Q: How does a small protein grip a site where a strand's polar backbone lies beside oily helix side chains and loops? The target is a 3-hydroxyacyl-ACP dehydratase FabZ family protein from Buchnera aphidicola.

Its sequence: MIFFFFGHFPKKYIFPGVLIVESIAQSSGFLLMYSKKNTAFSNKICGLTGIYKTSFINPVYPGDQMIVESYFKKELSGIYVFSGIVMVKKKIVCRSTISLALL

The starting 72-residue minibinder: MKIRIELDPAALLAGDATLTIEIDPDDDDDDDDRLRLVLVRRDGDPHAYAELGGRPLPATLTDDELTITDVD

In silico complex, binder last:
């Protein structure tokens, strides 16, 4: 598994919304692979197949601690749907529904 | 089934990261099935710690891969 969280971020900016959604996608992929009892997570790359209902409610600033939660919703024909929420200091900063497929 | 991750975006920007991850694969709140992970990157050196139901598990983290060995 390639952890996006260890990637390079260029500068001291508001944490981009696309990276917030990516954190939900990576978390969901982790959950999916663990539920399939995979022992080597990088061997199964989850592909993001859809971003559906997504709202960026509050910005994320440097120094914030993000809490990312993702819930498995359903599977249909190899597409796995997750509902994600990201919080900072008990405030919701993002809600998103995404889908993944195992590659 | 749910996952919860705590992370610090500023630490990610600095190249040193700590991720605390909890996975509850069932909705019955049984602590025996809860996976806890702490993933750390410091000076480019990744490290992982894992527990299943409070019992330590072998875990190996590289730049590209996390491996958790439960038993077999």

A: It has to replace the hydrogen bonds that water supplies while fitting the nonpolar surface. Every structure and binding outcome here is computed, not measured.

Q: Take p.Ile3Val with p.Leu37Ile. Ile3, in the binder's first strand, touches target Ser27, Phe30, Leu31 and Ser70; Leu37, in its third, touches Phe30. Frankly, is this bad news for binding?

A: No, the prediction is neutral, and the parent stays. Val3 loses target Phe30 and Ile37 only grazes it, while binder Pro25 gains target Tyr34 and binder Leu35 gains target Phe41. These shifts may cancel out.

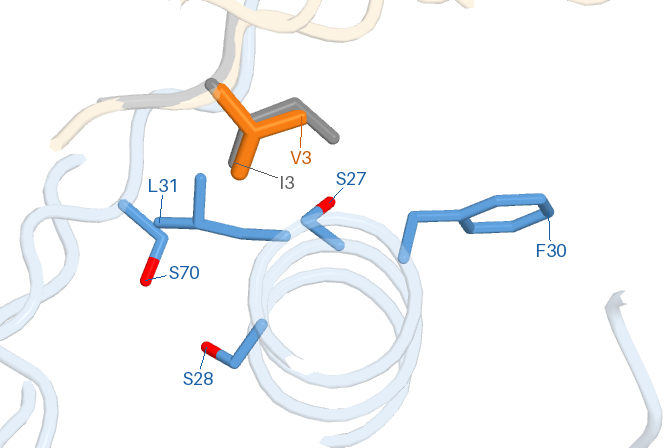
The p.Ile3Val substitution, old side chain gray and new orange, with target Ser27, Phe30, Leu31 and Ser70 in blue. Only one of the repeated predictions is pictured each time, with dashes for its possible hydrogen bonds; the description keeps to bonds found in a majority of the models.

Q: Third-strand Leu35 and Leu37 rest on target Tyr34 and Phe30, respectively. Would the binder bind better or worse after p.Leu35Arg with p.Leu37Arg?

A: Far worse, by prediction. No reliable placement emerges for this mutant. Forcing charges into a nonpolar patch is a plausible cause, though neither substitution is tested alone.

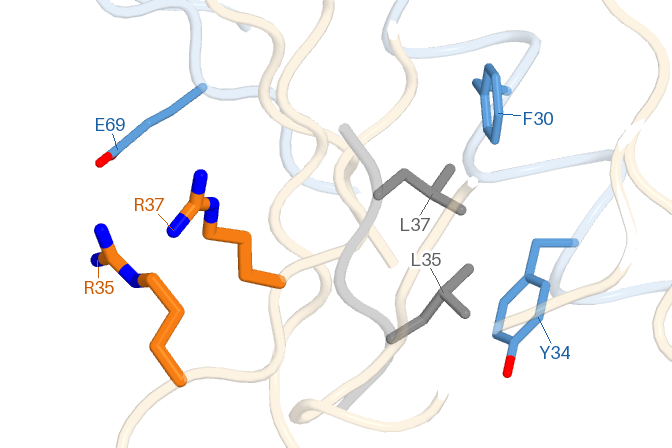
The p.Leu35Arg and p.Leu37Arg mutant laid onto the parent's pose, near target Phe30, Tyr34 and Glu69.

Q: Binder Ile5 touches target Ser27 and pairs backbones with target Val68. Sixth-strand Ile68 touches target Phe41 and pairs with Thr39. Does p.Ile5Met with p.Ile68Val weaken or strengthen binding?

A: It strengthens predicted binding, and this mutant becomes the parent. Both pairings persist. Met5 adds packing against target Ser23 and Val68, while the binder's Val68 lets go of Phe41. Methionine's longer reach may help, but the pair shares the credit.

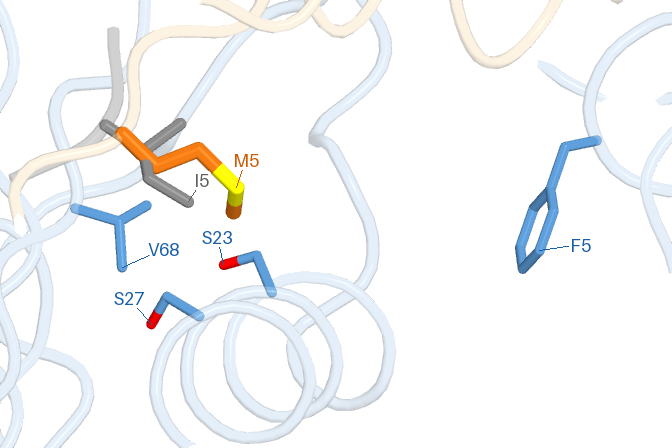
The p.Ile5Met substitution beside target Phe5, Ser23, Ser27 and Val68.

Q: Binder Met1 lies against target Leu31 and Ser35, and Pro9, in the binder's first helix, against target Phe15 and Met66. Is p.Met1Tyr with p.Pro9Tyr favourable or unfavourable?

A: Strongly unfavourable in the model. The binder's position becomes too uncertain to assign contacts. Either ring might be too bulky, or proline's rigidity might be missed.

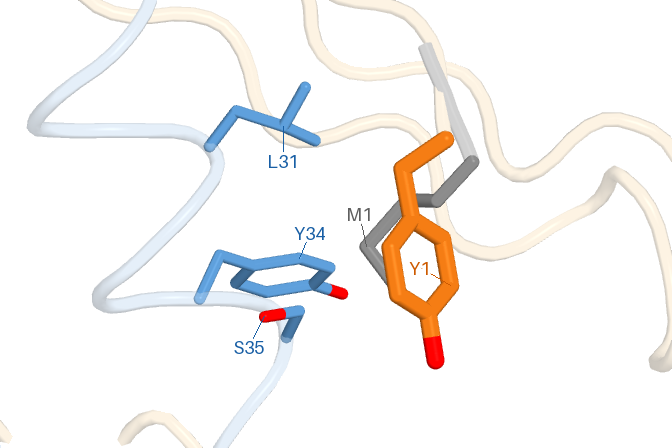
The p.Met1Tyr substitution near target Leu31, Tyr34 and Ser35.

Q: Is p.Met1Asn with p.Lys2Gln bad news? That replaces the same methionine and a first-strand lysine lying on target Tyr71.

A: Yes, predicted binding suffers badly, leaving no dependable arrangement. Short, polar asparagine probably cannot replace methionine's oily contact, although losing the lysine could also matter.

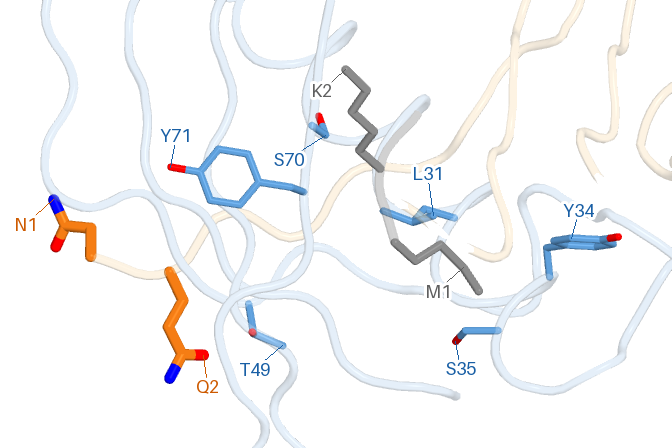
The p.Met1Asn and p.Lys2Gln mutant laid onto the parent's pose, near target Leu31, Ser35 and Tyr71.

Q: Would binding be better or worse after p.Lys2Arg with p.Leu12Pro? Lys2 has that Tyr71 contact, while Leu12, in the binder's helix, just brushes target Phe15.

A: Much worse, the model suggests, and it offers no trustworthy complex. Arginine keeps the charge, so suspicion falls on proline, which lacks the backbone hydrogen a helix uses. Their effects are not separated, though.

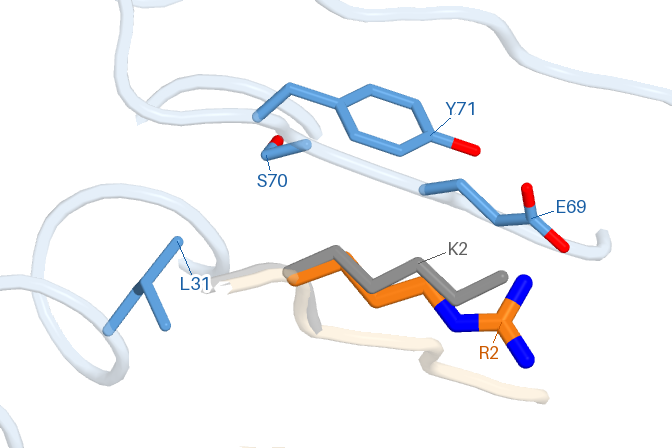
The p.Lys2Arg substitution near target Glu69, Ser70 and Tyr71.

Q: First-strand Leu7 packs and pairs backbones with target Met66, and has a backbone hydrogen bond to Gln65. Does p.Leu7Phe weaken or strengthen binding?

A: It strengthens modelled binding and is carried forward. Phe7 loses the Gln65 bond but keeps Met66 and reaches target Ser23, while binder Glu6 now meets Gln65. The larger ring probably fills the space between the target's strand and helix better.

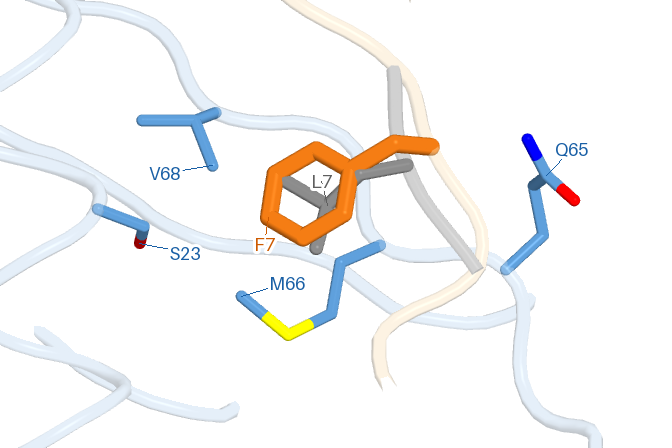
The p.Leu7Phe substitution among target Ser23, Gln65, Met66 and Val68.

Q: Binder Arg4 touches target Ile67 and forms a salt bridge with Glu69; binder Glu6 touches target Gln65 and Ile67. Is p.Arg4Trp with p.Glu6Arg favourable or unfavourable?

A: Unfavourable, as computed. Trp4 touches Glu69 without the charge pairing, Arg6 only skims the target strand, and binder Met1 loses its backbone bond to target Phe72. Together they seem to loosen the paired strands.

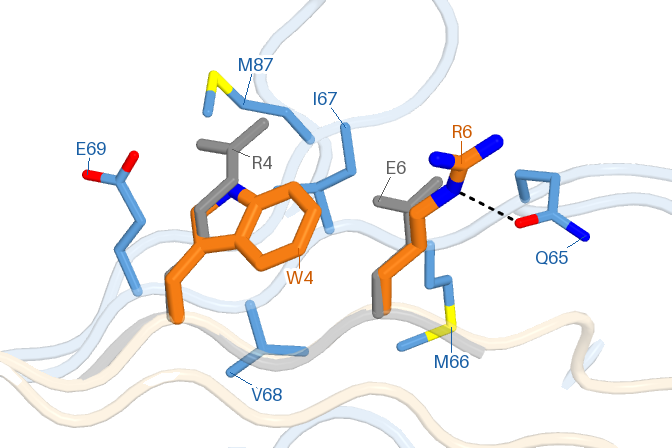
The p.Arg4Trp and p.Glu6Arg substitutions facing target Gln65, Ile67 and Glu69.

Q: Binder loop residue Asp8 grazes target Gly63, Asp64 and Gln65, and binder Val68 bonds through its backbone to target Thr39. Is p.Asp8Lys with p.Val68Gln bad news?

A: Yes, expected binding falls sharply. Lys8 meets Gln65, but Gln68 loses the Thr39 bonds and the binder shifts, parting its Met5 from target Ser23. The sixth strand may have lost an anchor, though either substitution could be responsible.

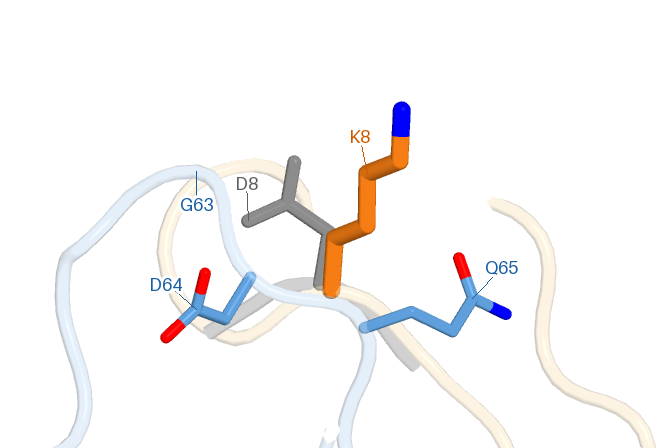
The p.Asp8Lys substitution beside target Gly63, Asp64 and Gln65.

Q: Would binding be better or worse after p.Ile3Val with p.Asp31Pro? Ile3 still touches target Ser27, Phe30, Leu31 and Ser70; Asp31, in a binder loop, has no lasting target contact.

A: Better, by prediction, so this becomes the parent. Val3 gives up Phe30, but binder Leu37 gains it, and binder Ile23 reaches Leu31. Pro31 makes no steady contact and might stiffen its loop. Valine also appeared in a neutral pair on a different parent, so neither substitution earns sole credit.

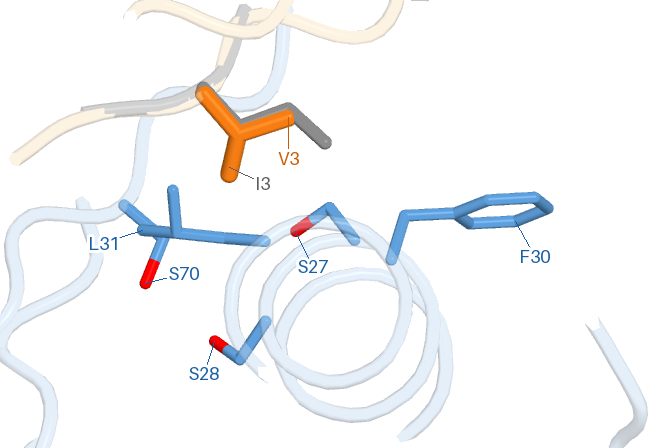
The p.Ile3Val substitution near target Ser27, Phe30, Leu31 and Ser70.

Q: Asp72, at the binder's tail, has no regular partner on the target. Does p.Asp72Asn weaken or strengthen binding?

A: Neither; predicted binding is steady, and the parent stays. Asn72 finds no partner either, so this charge seems unimportant.

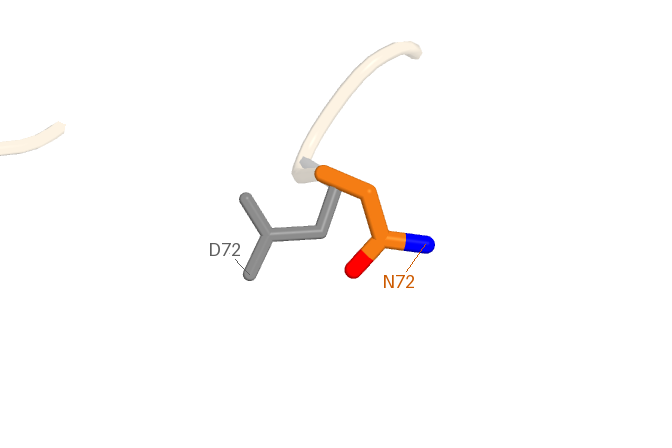
The p.Asp72Asn substitution, with no target residue close enough to draw.

Q: Sixth-strand Thr67 lightly brushes target Thr39 and Ala40. Is p.Thr67Val favourable or unfavourable?

A: Neither; it looks neutral in the model and is not kept. Val67 settles against Ala40, but exchanging a hydroxyl for a methyl probably buries little extra surface.

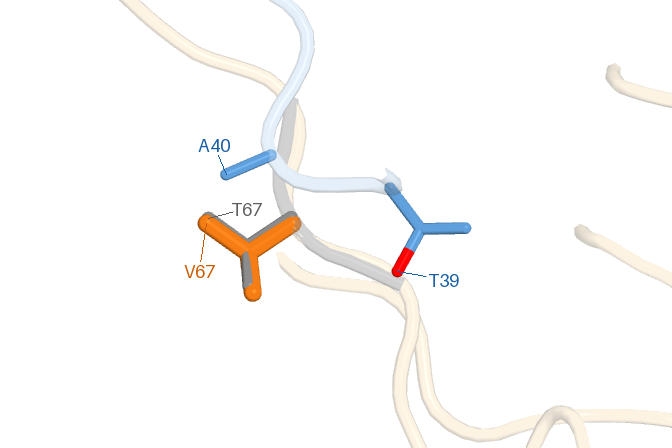
The p.Thr67Val substitution beside target Thr39 and Ala40.

Q: Leu13, in the binder's helix, leans on target Phe9 and Phe15. Is p.Leu13Gln bad news?

A: No, it is predicted to be neutral, leaving the parent in place. Gln13 only skims target Tyr13 and Phe15, while binder Leu37 gains target Phe41. The leucine's contacts appear dispensable, or are offset.

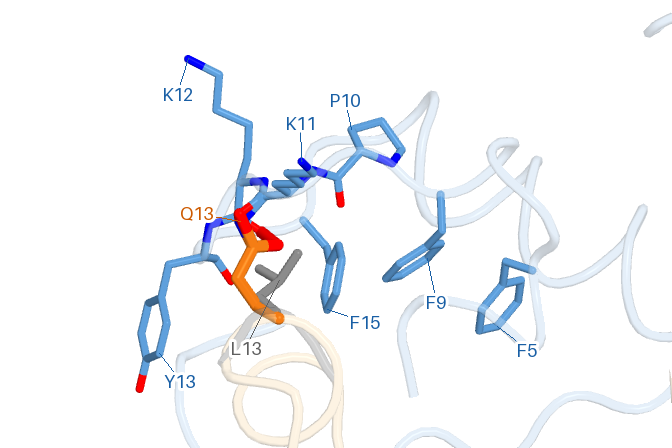
The p.Leu13Gln substitution near target Phe9, Tyr13 and Phe15.

Q: Binder Glu6 touches target Gln65 and Ile67, and second-strand Ile23 touches target Phe30, Leu31 and Tyr34. Better or worse after p.Glu6Gln with p.Ile23Met?

A: Neither; binding is expected to be similar, so the parent stays. Gln6 hydrogen-bonds to Gln65, Met23 also reaches target Phe41, and binder Asp33 gains a backbone bond to Tyr34. The contacts do not explain why no gain follows.

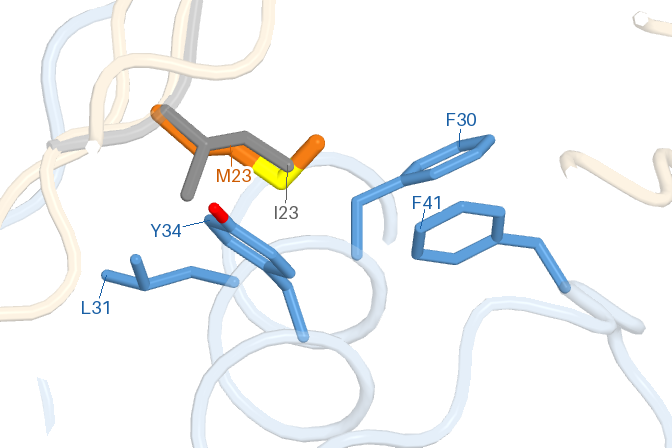
The p.Ile23Met substitution among target Phe30, Leu31, Tyr34 and Phe41.

Q: Sixth-strand Leu66 packs and pairs backbones with target Phe41. Does p.Leu66Tyr weaken or strengthen binding?

A: It weakens predicted binding. Tyr66 keeps both interactions, and binder Ile23 and Leu37 also gain Phe41, so the contacts give no clear reason. Perhaps the bulkier, hydroxyl-tipped ring sits less comfortably.

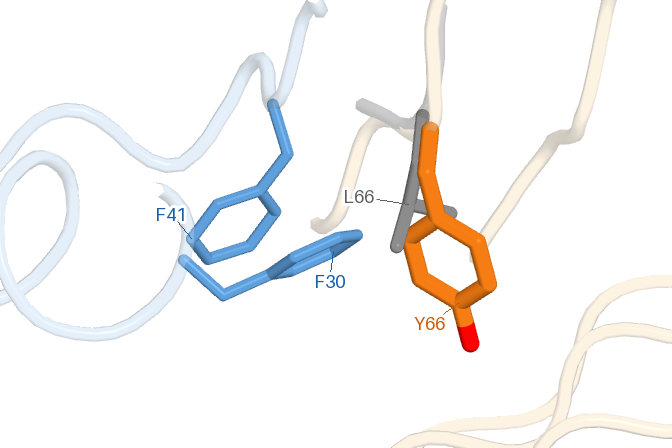
The p.Leu66Tyr substitution beside target Phe30 and Phe41.

Q: In this parent, helix residue Leu12 has no consistent target contact. Is p.Leu12Val favourable or unfavourable?

A: Neither; it is computed to be neutral and is not adopted. Val12 meets target Phe6 and binder Leu61 meets target Phe3, apparently to little effect. This tolerance suggests the earlier proline mutant's trouble goes beyond losing leucine.

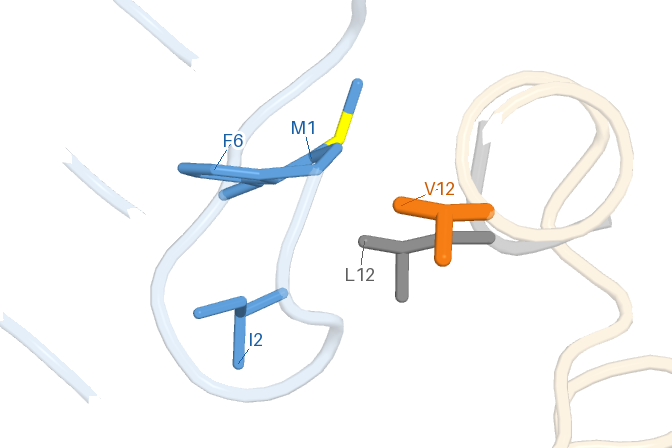
The p.Leu12Val substitution near target Met1, Ile2 and Phe6.

Q: Which design comes out best overall?

A: The one carrying p.Ile3Val, p.Ile5Met, p.Leu7Phe, p.Asp31Pro and p.Ile68Val. It is predicted to bind far better than the start, with a confidently modelled interface.

Its sequence: MKVRMEFDPAALLAGDATLTIEIDPDDDDDPDDRLRLVLVRRDGDPHAYAELGGRPLPATLTDDELTVTDVD

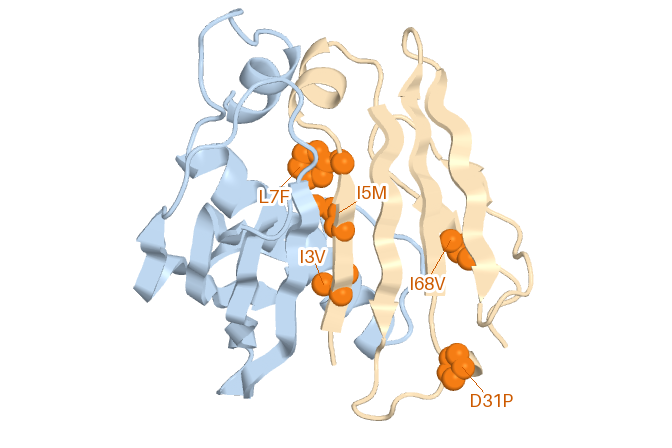
The whole final complex, target pale blue and binder pale orange, with side chains that differ from the start as orange spheres.

Q: So what does this target want from a binder?

A: The predictions favour a strand whose positions 1, 3, 5 and 7 pair backbones with target Phe72, Ser70, Val68 and Met66 and carry nonpolar side chains: methionine, valine, methionine and phenylalanine. Only the phenylalanine's benefit is shown in isolation. On the strand's other face, the favoured design keeps Lys2 on target Tyr71 and Arg4 bridged to target Glu69.

They also favour aliphatic residues at binder positions 21, 23, 35 and 37, covering the patch around target Phe30 and Tyr34, and backbone bonds from binder Leu66 and Val68 to target Phe41 and Thr39.

They disfavour tyrosine at binder position 66. Paired substitutions also warn, less specifically, against arginines at 35 and 37, replacing Met1 or Pro9, losing the salt bridge, proline at 12, and lysine at 8 with glutamine at 68. Extra contacts alone do not reliably improve predicted binding.